Point mutations in a minibinder against a Fusobacterium necrophorum helix-turn-helix protein

The starting design was an 80-residue minibinder of four helices, which lay with its second helix against a largely helical surface of the target, a sigma factor-like helix-turn-helix DNA-binding protein from Fusobacterium necrophorum. All structures and binding outcomes described here were computed, not measured.

Target sequence: MTEKEMQKLAGIVLNQLEQKEKREMMSAQTIFRKTELLLKKYKSFKKRIRVLNQQLENVQLRKCVTFGEIRVENKEYLSEYEKIENKKIEIKKSIGMYEAVISLIEQGLESIKDDKYYSIIEMRYLDRVKIEEIAEKIGVDESTVKRNKNRLIDEISLVIFETEILKDIFKNFL

Starting design: SDESEELIARFRRTHDRLADRLATGDPEDARLARDQLVPLNVLFWLQVPTPDEAHDALAAAIDPDEEAQDLAWIRFGRDN

Binder Pro39, Leu40, Val42, Leu43, Trp45 and Leu46 in helix 2 covered a hydrophobic surface that included target Leu38, Phe45, Met97, Val101, Leu166 and Phe170. Helix 1 added Leu7 and Phe11 near the target's C-terminus. Around this core, acidic binder residues paired with target lysines and arginines. Every mutation below was made in the binder.

1. His55Leu replaced a helix 3 histidine that rested against target Arg33 and Leu37. Predicted binding was unchanged from the starting design. The leucine met target Arg33 and Lys34 instead, and binder Ala61 lost its backbone hydrogen bond to target Lys41. The histidine's polar ring apparently offered no particular advantage here. The mutation was not kept.

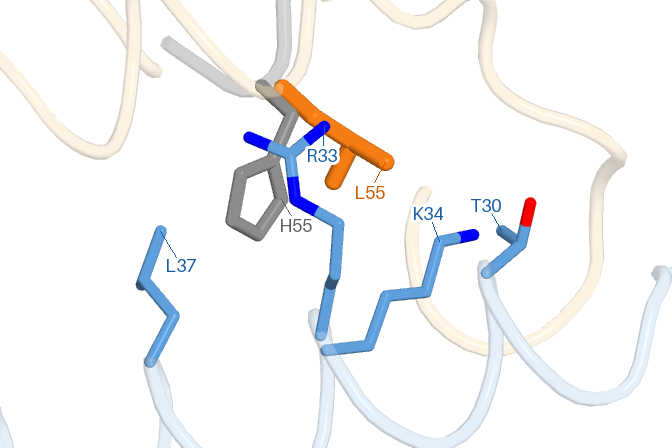
His55Leu is shown with the old side chain in gray, the new one in orange, and target Thr30, Arg33, Lys34 and Leu37 in blue. The close-ups each come from a single predicted structure, whose polar contacts are dashed; a bond that most other predictions lack is treated as absent in the text.

2. Trp73Phe shrank an aromatic residue in helix 4 that only grazed target Phe45. The variant left predicted binding about the same and was set aside. The phenylalanine made similarly faint contact, now with target Leu37, which suggested that neither ring contributed much to the interface.

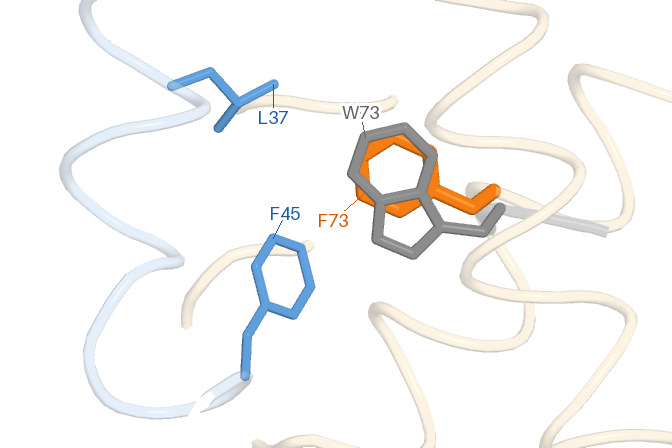
Trp73Phe is shown with target Leu37 and Phe45.

3. Leu58Trp enlarged a helix 3 residue that lay just within reach of target Leu37 and Lys41. Predicted binding was neither stronger nor weaker. The tryptophan settled against target Leu37, but the backbone hydrogen bond from binder Ala61 to target Lys41 disappeared, so gains and losses may have balanced. The starting design remained the best design so far.

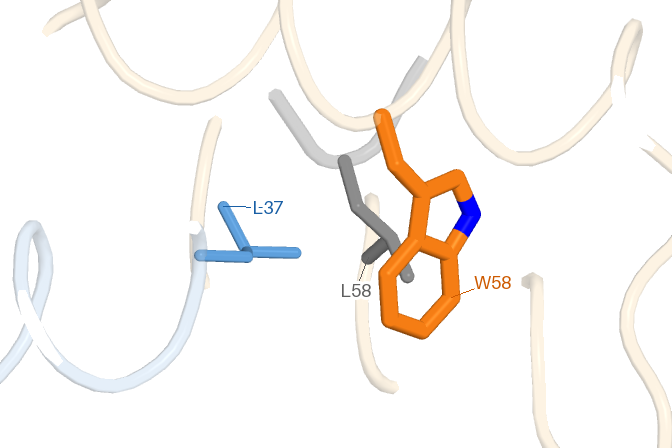
Leu58Trp is shown beside target Leu37.

4. Pro39Gln removed a proline within helix 2 that contacted target Met97 and Tyr98. Predicted binding was unchanged, and the proline was retained. The glutamine kept those partners and reached target Val101, while backbone hydrogen bonding to target Ser94 moved from binder Asp35 and Gln36 to Leu32. Proline often bends a helix, so its removal may have reseated this one without any net benefit.

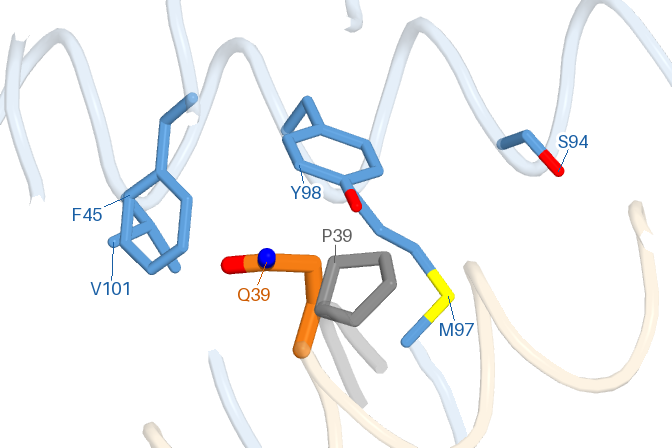
Pro39Gln is shown among target Phe45, Ser94, Met97, Tyr98 and Val101.

5. Glu28Asp shortened a helix 2 side chain that formed salt bridges with target Arg62 and Lys87. This made no appreciable difference to predicted binding and was not adopted. The aspartate lost the bridges and only brushed target Lys87. Those pairings probably added little, as is common for charges that water can solvate easily.

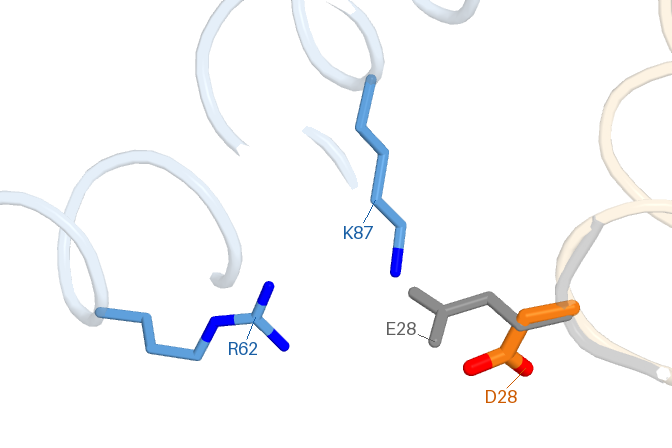
Glu28Asp is shown with target Arg62 and Lys87.

6. Leu7Glu put a charge into helix 1, where the leucine had touched target Lys167, Phe170, Lys171 and Leu174. Predicted binding stayed level. The glutamate kept these contacts except that with target Lys167, but formed no salt bridge. Its methylene groups may have stood in for much of the leucine's nonpolar surface. The mutation was not carried forward.

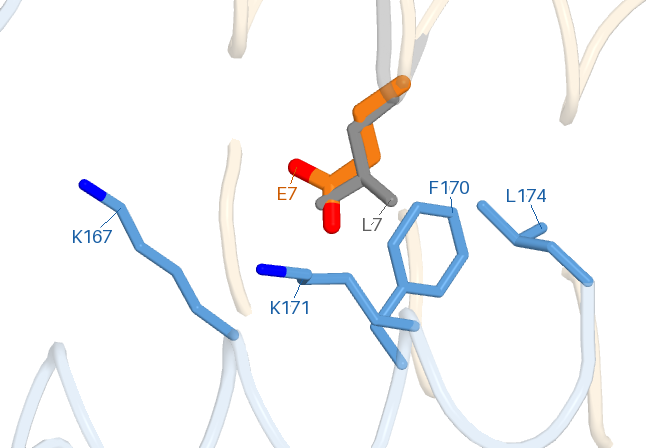
Leu7Glu is shown with target Lys167, Phe170, Lys171 and Leu174.

7. Leu46Val trimmed a helix 2 residue seated against target Leu38, Phe161 and Leu166. The variant matched the best design so far in predicted binding and was not kept. The valine no longer reached target Phe161 but held the other partners, and binder Leu43 gained contact with target Phe173. A smaller hydrophobic side chain therefore seemed sufficient.

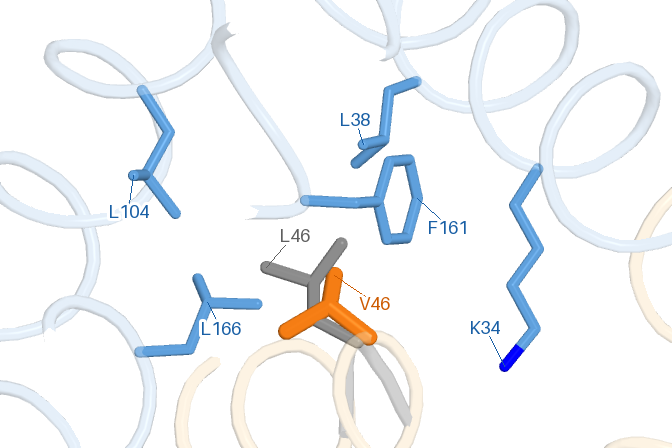
Leu46Val is shown among target Lys34, Leu38, Leu104, Phe161 and Leu166.

8. Ser1Asp added an acid at the binder's N-terminus, where the serine had made marginal contact with target Glu24. Predicted binding was unchanged. The aspartate found no lasting partner, probably because the chain end lay at the fringe of the interface. The starting design was again retained.

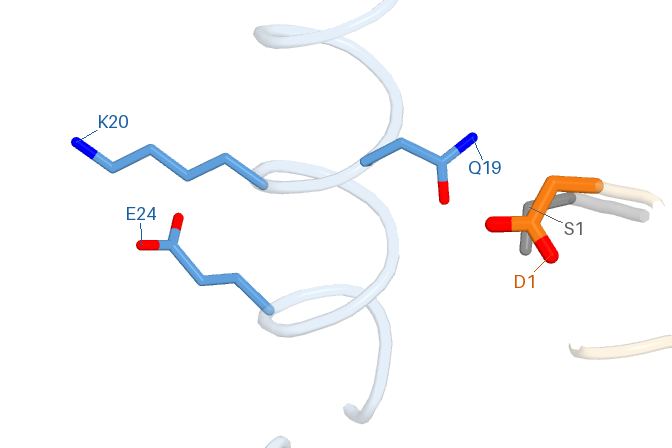
Ser1Asp is shown with target Gln19, Lys20 and Glu24.

9. Pro51Ser altered the loop between helices 2 and 3, at a proline with no persistent target contact. Predicted binding improved, and the variant became the best design so far. The serine did not engage the target either, although binder Leu43 gained contact with target Phe173. That contact had also appeared with Leu58Trp and Leu46Val to no benefit, so the contacts did not explain the result. One possibility is that a more flexible loop let its neighbors settle better.

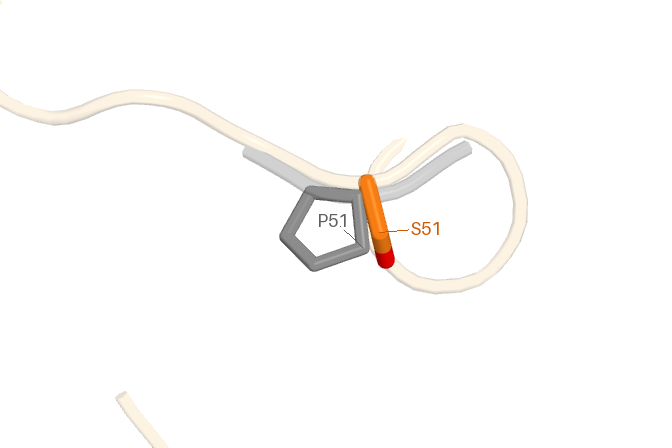
Pro51Ser is shown with no target residue near enough to be drawn.

10. Leu43Trp, made in the design carrying Pro51Ser, enlarged a helix 2 residue surrounded by target Met97, Val101, Ile169, Phe170 and Phe173. Predicted binding was reduced, and the leucine was kept. The tryptophan reached target Ala100, Leu104 and Leu166 but gave up Met97 and Phe173. Salt bridges from binder Glu3 to target Lys167 and from binder Asp70 to target Arg48 were also lost, as was the backbone hydrogen bond from binder Gln36 to target Ser94. The indole was probably too bulky to fit without shifting the binder.

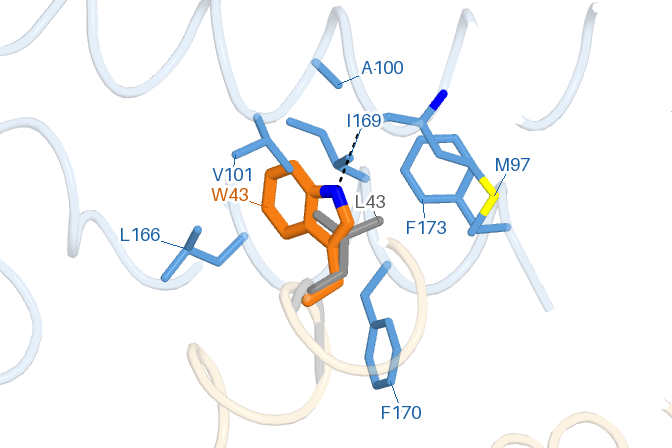
Leu43Trp is shown among target Met97, Ala100, Val101, Leu166, Ile169, Phe170 and Phe173.

11. Gln47Tyr placed an aromatic ring at the end of helix 2, where the glutamine lay against target Leu166 and Phe170. No change in predicted binding followed. The tyrosine touched target Lys167 and Phe170, while binder Leu40 lost its contact with that phenylalanine. The ring appeared to redistribute local packing more than add to it, and it was not adopted.

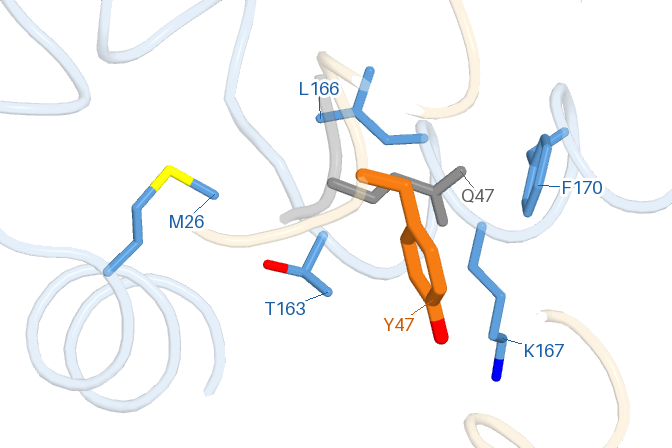
Gln47Tyr is shown with target Met26, Thr163, Leu166, Lys167 and Phe170.

12. Ile62Asp introduced an acid into the loop between helices 3 and 4, replacing an isoleucine that had no stable partner on the target. Predicted binding was stronger. The aspartate formed salt bridges with target Lys41 and Arg128, and the other contacts were preserved. The likely reason was that an unused hydrophobic side chain had given way to a charge complementary to this basic patch. The best design so far now carried Pro51Ser/Ile62Asp.

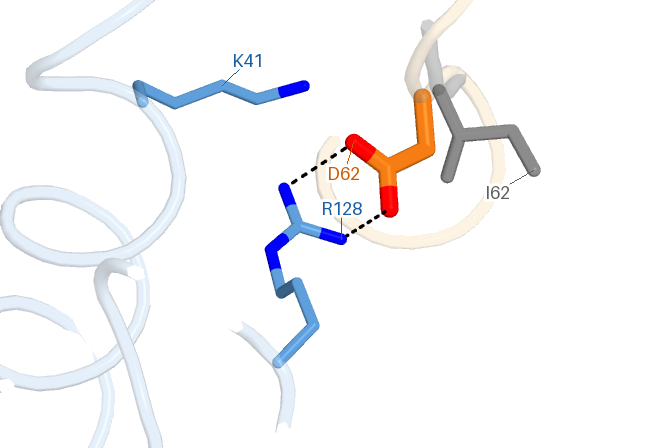
Ile62Asp is shown with target Lys41 and Arg128.

13. Glu5Gln neutralized a helix 1 glutamate that had paired with target Lys20 in the starting design but had no consistent contact in the best design so far. Predicted binding was unchanged. The glutamine also stayed free of the target, suggesting that charge mattered little here. The mutation was dropped.

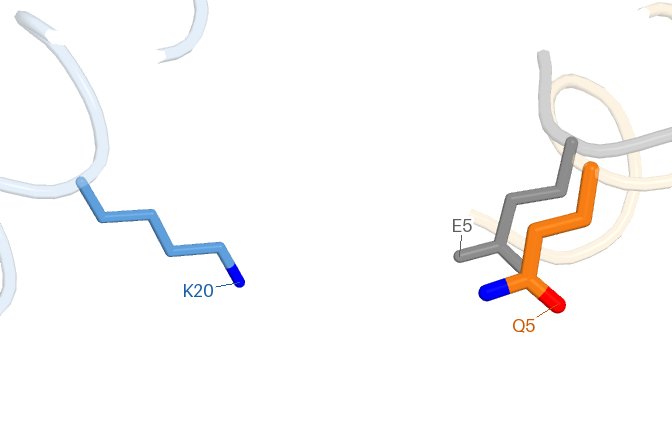
Glu5Gln is shown with target Lys20.

14. Val42Tyr put a large aromatic residue in place of a helix 2 valine nestled against target Phe45 and Val101. The variant had weaker predicted binding and was discarded. The tyrosine kept contact with target Phe45 but not Val101. Binder Asp35 also lost its salt bridge to target Arg48, and binder Ala61 its backbone hydrogen bond to target Lys41. The ring probably did not fit the space the valine had filled, and so disturbed the surrounding interface.

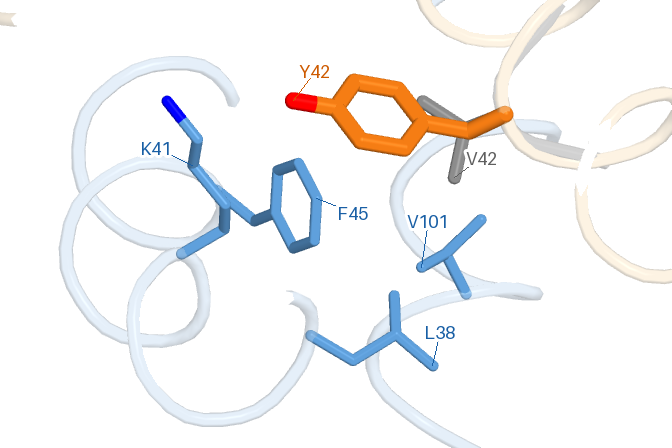
Val42Tyr is shown among target Leu38, Lys41, Phe45 and Val101.

15. Asp52Ser removed a helix 3 charge that formed a salt bridge with target Arg33. Predicted binding held steady, although the serine scarcely reached the arginine. Binder Asp56 also paired with target Arg33, which may have made the lost bridge dispensable. The aspartate stayed in the design.

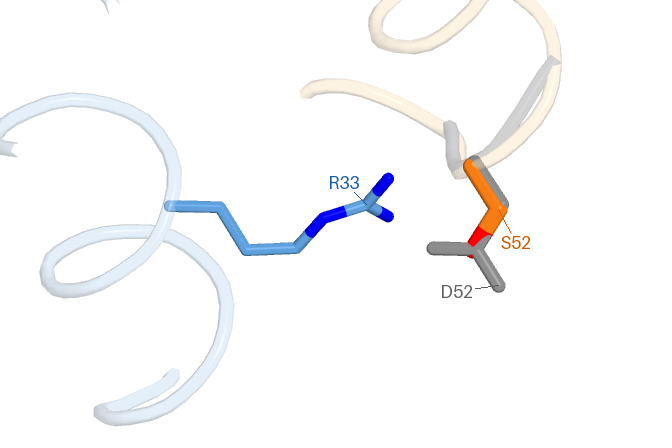
Asp52Ser is shown beside target Arg33.

16. Asp35Glu lengthened a helix 2 acid that paired with target Arg48, touched target Leu52 and made a backbone hydrogen bond to target Ser94. Predicted binding was about the same, and the mutation was not kept. The glutamate lost the salt bridge but preserved the other contacts. The shorter acid seemed better placed for the arginine, though the pairing apparently counted for little.

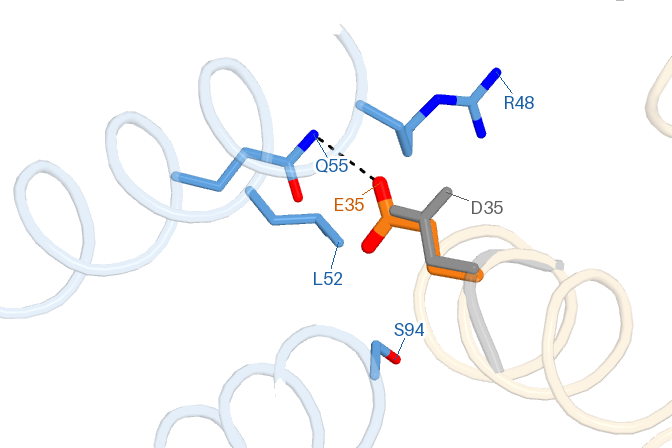
Asp35Glu is shown with target Arg48, Leu52, Gln55 and Ser94.

17. Glu28Tyr substituted an aromatic ring for the helix 2 glutamate that bridged to target Arg62 and Lys87 and lay along the lysine. This left predicted binding unchanged. The tyrosine still leaned on target Lys87, but the salt bridges were gone. As with Glu28Asp, the result implied that they were not essential. The glutamate was retained.

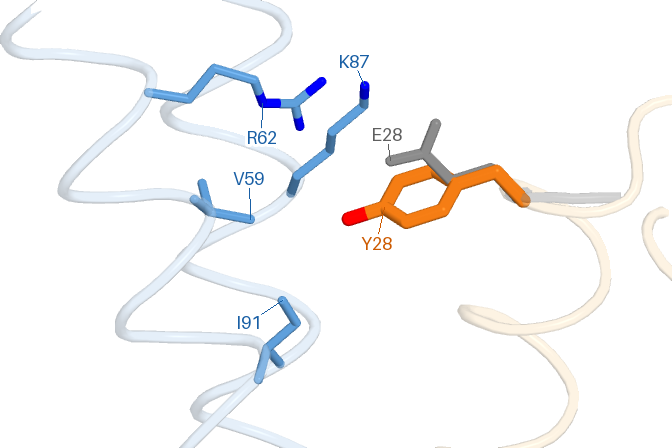
Glu28Tyr is shown with target Val59, Arg62, Lys87 and Ile91.

18. Phe11Trp enlarged a helix 1 ring that contacted target Phe170 and Leu174. Predicted binding was comparable to that of the best design so far, and the variant was set aside. The tryptophan kept the same partners, suggesting that there was room for it. Elsewhere, binder Ser4 gained a hydrogen bond to target Lys167, which may have helped offset the lost bonds from binder Arg10 to target Leu174 and from binder Asp62 to target Lys41.

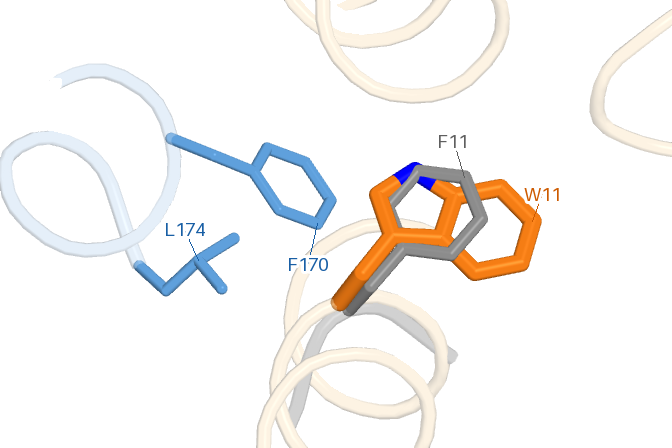
Phe11Trp is shown with target Phe170 and Leu174.

The best design overall was Pro51Ser/Ile62Asp. Its predicted binding was far stronger than that of the starting design, and its interface was modelled with confidence.

Final design: SDESEELIARFRRTHDRLADRLATGDPEDARLARDQLVPLNVLFWLQVPTSDEAHDALAAADDPDEEAQDLAWIRFGRDN

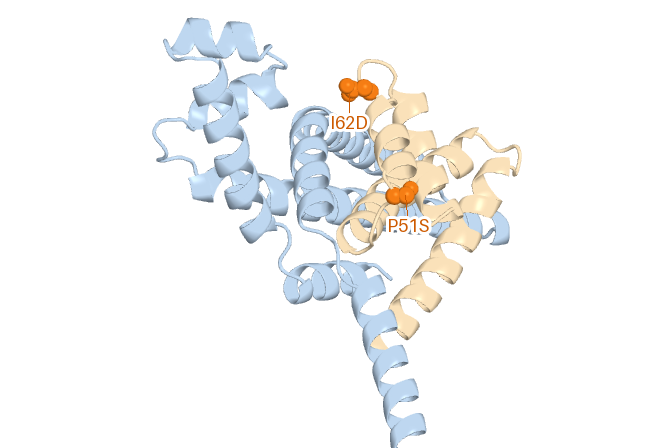
The final complex is shown with the target in pale blue, the binder in pale orange, and the side chains changed by Pro51Ser/Ile62Asp as orange spheres.

The predictions favored a binder that laid a hydrophobic helix across target Phe45, Met97, Val101, Ile169 and Phe170. Modestly sized aliphatic side chains suited its center, with valine preferred to tyrosine at binder position 42 and leucine to tryptophan at 43. Binder positions 7, 11, 39, 46 and 47 accepted the substitutions tried. Binder Leu40, Phe44 and Trp45 also contributed hydrophobic contacts but were never varied, so their importance was inferred from the structure alone.

Outside the core, the predictions favored aspartate at binder position 62, facing target Lys41 and Arg128, and serine over proline at loop position 51. Acidic side chains complemented the target's basic rim, although the salt bridges from binder positions 28, 35 and 52 could each be given up without a clear cost. Overall, the predictions favored keeping the close-fitting hydrophobic core, offering an acid to the basic patch beside it, and avoiding bulky aromatic residues at binder positions 42 and 43.